Researcher: A phenylalanine on one strand of the target, the SPbeta prophage-derived uncharacterized protein YopT of Bacillus subtilis, lies among hydrophobic side chains of a 76-residue minibinder.

The target is: MAGYLNNIALNLEIVLKNKADSPEVSETLVTRICENLLLSKEVSFLKADGSVENFKLSDMEYEITNTEELPE

The starting binder is: MVRDTVRLRLRLENESPRPVDIFGEDVENGEDADSDTEISYSVEADAYYDGDNWVLEFRDPDPDLPRALIFTPADN

The two are predicted to dock like this:
């Protein structure tokens, strides 16, 4: 078997909006989503040209760094 | 409406006939073929479950960012 083993550390800061009744409910929802993402074996990148690149997910960490209620 | 900012750190591995980045592009020759590629983005996203996979679909992503990340669950 020939080839390169690629190791990629991807750091994302993503902003999610949702219709939670409170910041506490929203954090619970986002935490549940992230805990499900942690259980994944593979992450696929859907690229702009429509092609897909697949990666084994060997580790994931997450942190909710800010939660703010929007005025409207 | 509540806005949550979440920092994700993903460690990804694949095997390819030549070293590539997260976009499938060759990394520069002779530098750090086996070293981690560290990329940082801040982007608005929608997170949803499509019945099989969790999807992070990016809103108006930069050209260097994929349109979406699709998380395939472990099968036990």

Modeller: All structures and binding effects here are computed, not measured. Each candidate is compared with the parent sequence, the best design so far.

Researcher: What does P17I do in a binder loop?

Modeller: It leaves predicted binding about the same and is not kept. Proline and isoleucine both only graze target Y4, so the larger hydrophobic side chain seems to find little to cover.

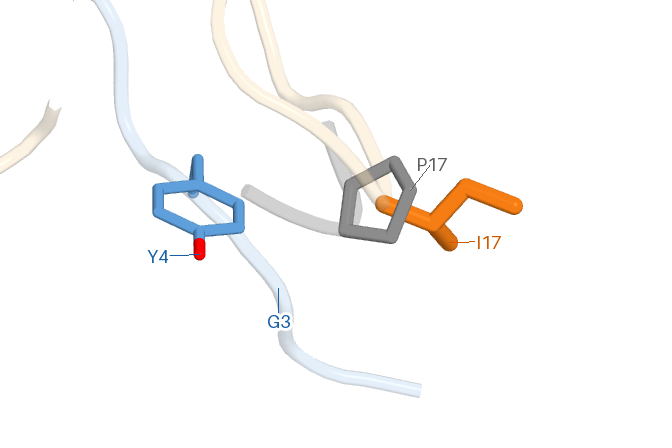
P17I is shown near target G3 and Y4, with the old side chain gray, the new one orange and target residues blue. Throughout, dashed lines are the polar contacts of just the one model drawn; some don't hold up in repeat predictions, and the text doesn't count them.

Researcher: What about S16K with A33P?

Modeller: The pair comes out level in the prediction, so the parent sequence stays. On the binder's first strand, K16 trades serine's hydrogen bond to target N6 for a salt bridge with target E53. Loop position 33 loses its contact with target Y4. Gains and losses may cancel.

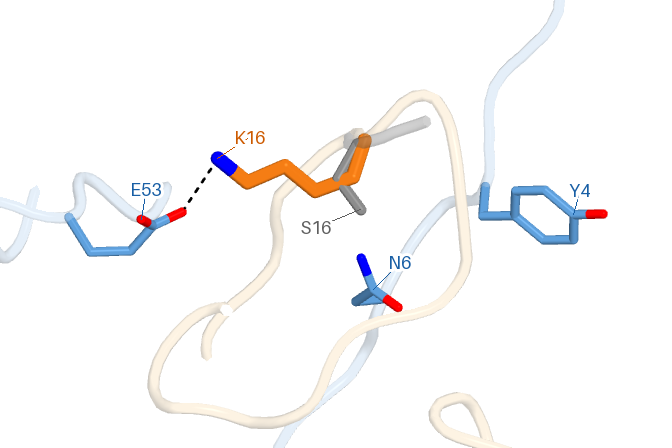
S16K is shown with target Y4, N6 and E53.

Researcher: And V43I, on the second strand?

Modeller: It is predicted to bind slightly more tightly and is carried forward. Both residues make the same backbone hydrogen bonds with target E13 and V15, so the local contacts do not explain the gain.

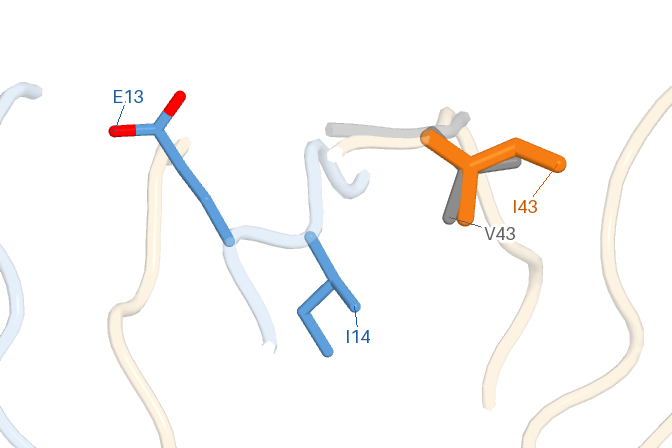
V43I is shown with target E13 and I14.

Researcher: How do E13R, S16K and Y41R fare together?

Modeller: They are expected to enhance affinity, and all join the parent sequence. On the first strand, R13 gives up a hydrogen bond to target S58 and rests against target L5, while K16 again pairs with target E53. Second-strand R41 keeps tyrosine's backbone bonds to target N11 and E13. Added positive charge may suit this acidic target, but no single mutation can take the credit.

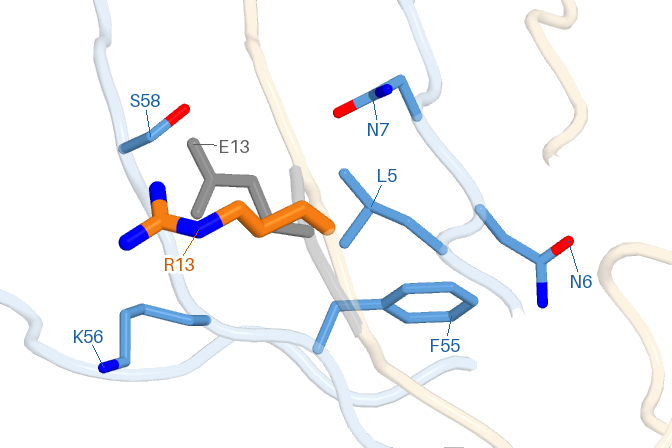
E13R is shown with target L5, K56 and S58.

Researcher: What follows from R13V, E15L and P73T?

Modeller: Predicted binding hardly moves, and none is kept. Binder V13 retains arginine's contacts with target L5 and K56, and position 15 shifts from target G3 to L5. Position 73, on the fourth strand, stays at the fringe. More hydrophobic surface around target L5 brings no evident benefit in this combination.

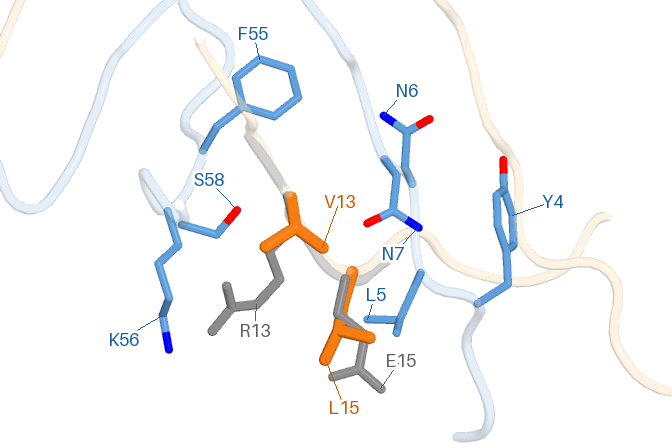
R13V and E15L are shown with target Y4, L5 and K56.

Researcher: What about T5R, on the first strand?

Modeller: It is computed to be neutral and is left out. Side-chain contact moves from target E13 to V15, while the backbone bonds to target T65 and N66 persist. That pairing may matter more than the side chain.

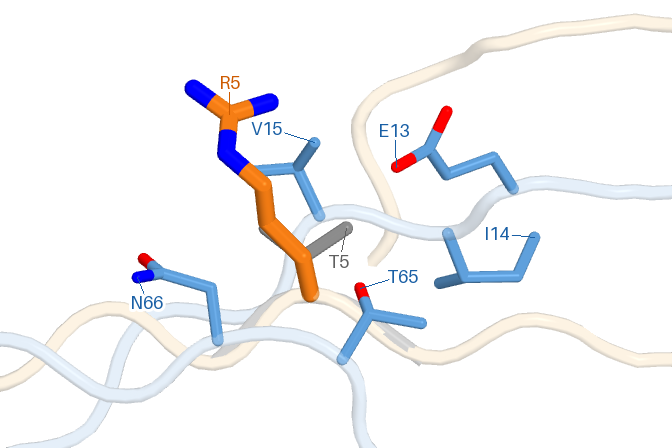
T5R is shown with target E13, V15, T65 and N66.

Researcher: And S40N with A45W, both on the second strand?

Modeller: This candidate is predicted to bind far more weakly and is dropped. Binder N40 preserves the hydrogen bond to target N11, while W45 adds contacts with target L12 and I14. The bulky ring may crowd a space suited to alanine, and binder R9 loses its salt bridge with target E61. Tryptophan is the likelier cause, though it is not isolated.

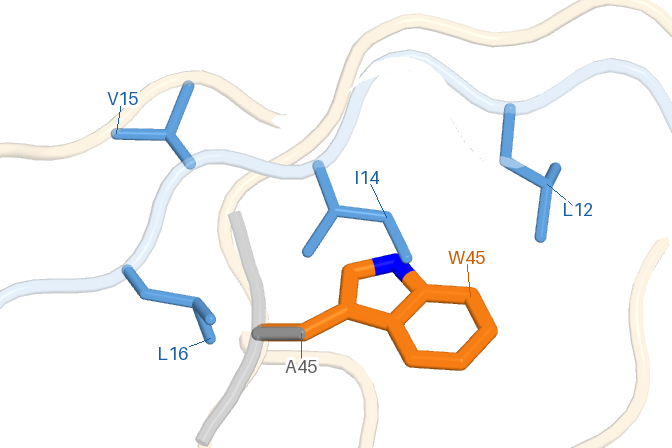
A45W is shown with target L12, I14, V15 and L16.

Researcher: What does D4V do on the first strand?

Modeller: Expected affinity is about unchanged, so D4 stays. Aspartate hydrogen-bonds to target N18, S26 and T67. Valine gives up those bonds but lies against target S26, V30 and, newly, I64, so hydrophobic contact plausibly compensates.

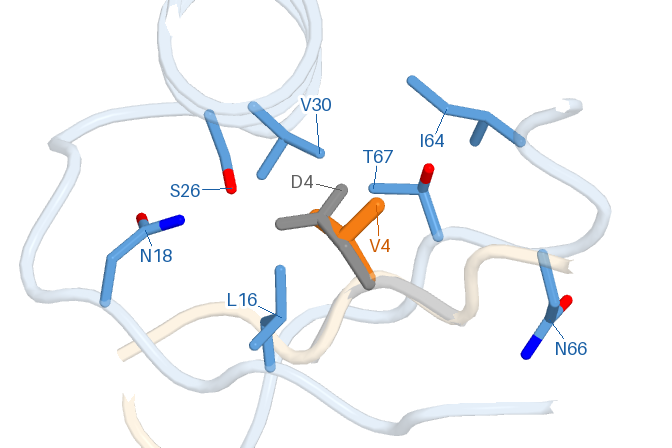
D4V is shown with target N18, S26, V30, I64 and T67.

Researcher: How about V2Q with E25Q?

Modeller: They come out slightly ahead in the prediction, and both are kept. At the start of the first strand, Q2 retains valine's contacts, reaches target S22 and E69, and hydrogen-bonds to the backbone of target A20. Loop position 25 only brushes target K47 either way. The longer, polar side chain at position 2 is a plausible cause, although removing a negative charge could also contribute.

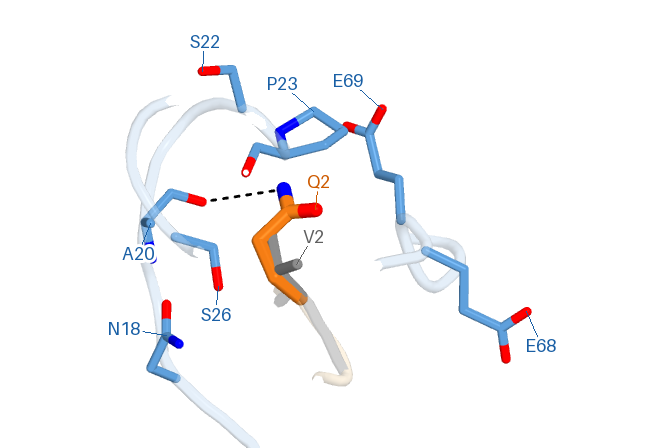
V2Q is shown with target A20, S22, P23 and E69.

Researcher: What happens with the loop mutations M1H and G30S?

Modeller: They are predicted to impair binding and are discarded. Binder H1 stays against target K19 and L70 and gains a backbone bond to A20, but loses methionine's contact with target N18. Binder S30 newly meets target L5, while binder I22 and F23 come away from target F45. Either mutation could be responsible.

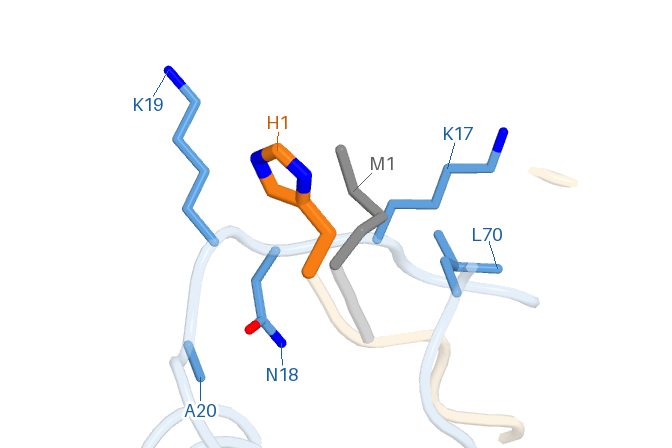
M1H is shown with target N18, K19, A20 and L70.

Researcher: And M1H combined with R3L and D4V?

Modeller: That set is computed to be unfavorable, so the parent sequence stands. Binder H1 again lacks the contact with target N18, L3 cannot form arginine's salt bridge with target E68, and V4 exchanges hydrogen bonds for hydrophobic contact. Binder Q2 also loses its bond to target A20. D4V alone is neutral in an earlier parent sequence, which suggests the cost lies in the other mutations or the combination.

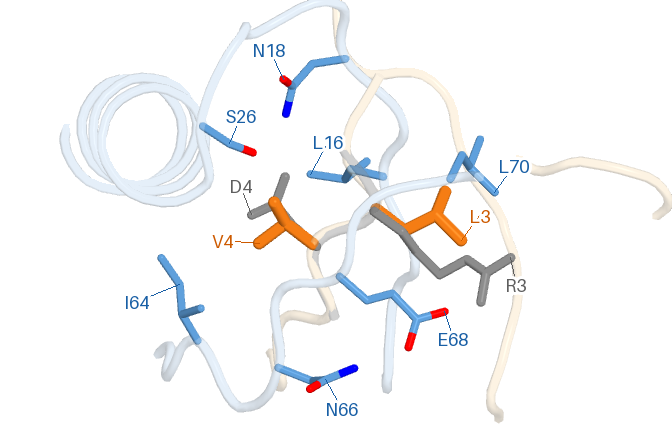
D4V and R3L are shown with target N18, S26, I64, E68 and L70.

Researcher: What about M1H, Q2V and N14Q?

Modeller: They are expected to reduce affinity and are not adopted. Binder H1 reaches target E72 but no longer lies against N18 or L70, apart from its backbone bond to the latter. Binder V2 forfeits glutamine's extra contacts. On the first strand, Q14 keeps asparagine's hydrogen bonds to target N6 and N54, so the binder's N-terminus seems the likelier source of the loss.

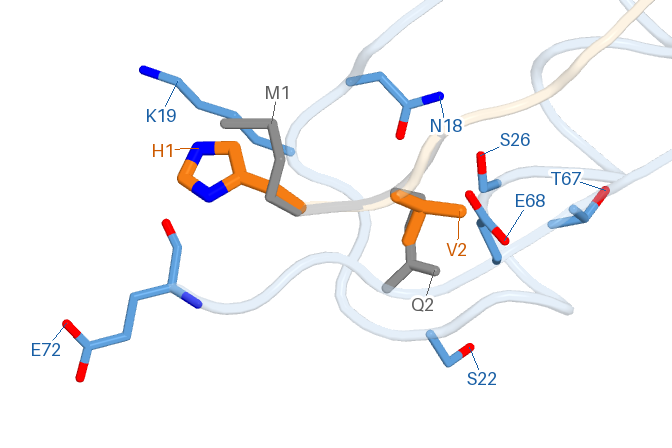
Q2V and M1H are shown with target N18, K19, S22, S26 and E72.

Researcher: What does R3L do alone?

Modeller: It ties with the parent sequence in the prediction, and R3 stays. Leucine loses the salt bridge with target E68 but keeps the backbone bond, still covers target V15 and L70, and adds K17. The bridge therefore appears dispensable. This also casts more suspicion on M1H in the candidate containing R3L and D4V.

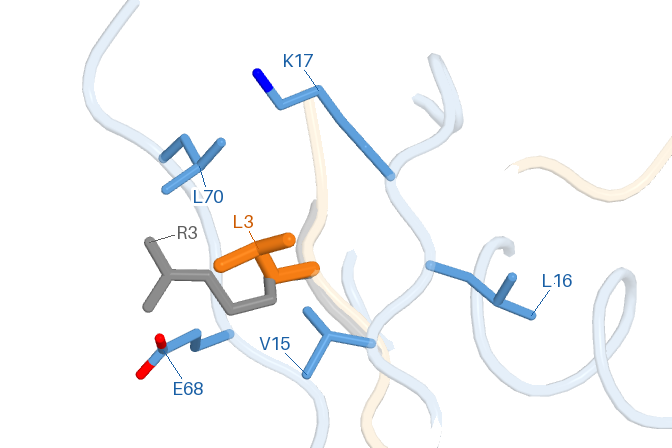
R3L is shown with target V15, K17, E68 and L70.

Researcher: And R3E with K16S?

Modeller: The pair comes out behind in the prediction and is rejected. Binder E3 puts a negative charge beside target E68, while S16 regains the hydrogen bond to target N6 but loses the salt bridge with E53. Repulsion may cost more than simply removing a bridge, though the two mutations' effects cannot be separated.

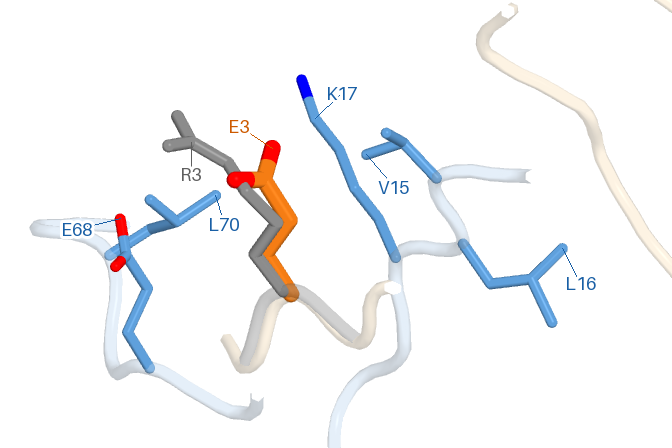
R3E is shown with target V15, K17, E68 and L70.

Researcher: Which design is best overall?

Modeller: The one carrying V2Q, E13R, S16K, E25Q, Y41R and V43I. It is predicted to bind far more tightly than the start, with a confidently modelled interface.

Its sequence is: MQRDTVRLRLRLRNEKPRPVDIFGQDVENGEDADSDTEISRSIEADAYYDGDNWVLEFRDPDPDLPRALIFTPADN

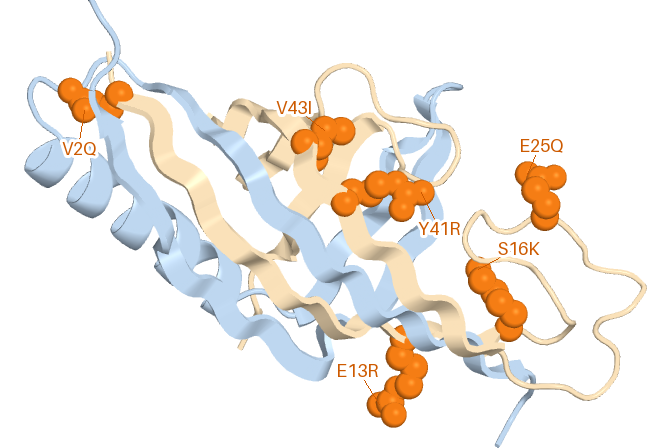
The final complex is shown with the target pale blue, the binder pale orange and side chains that differ from the start as orange spheres.

Researcher: So what does this target want from a binder?

Modeller: The predictions favor extensive backbone pairing through the binder's first, second and fourth strands, around a hydrophobic core. Binder L8, L10 and F58 meet target residues including L10, L12 and I14. Binder L12, I22, F23 and L69 surround target F45, and binder W54 and F71 cover target L37. These roles are inferred from the structure, since no candidate varies them.

Around that core, the predictions favor methionine at binder position 1, glutamine at 2 and isoleucine at 43, plus basic residues at 13, 16 and 41 as a group. Position 3 accepts arginine or leucine, and position 4 aspartate or valine, when changed singly. The things to avoid, each inferred from combined mutations, are histidine at 1, a negative charge at 3 and, above all, a bulky side chain at 45.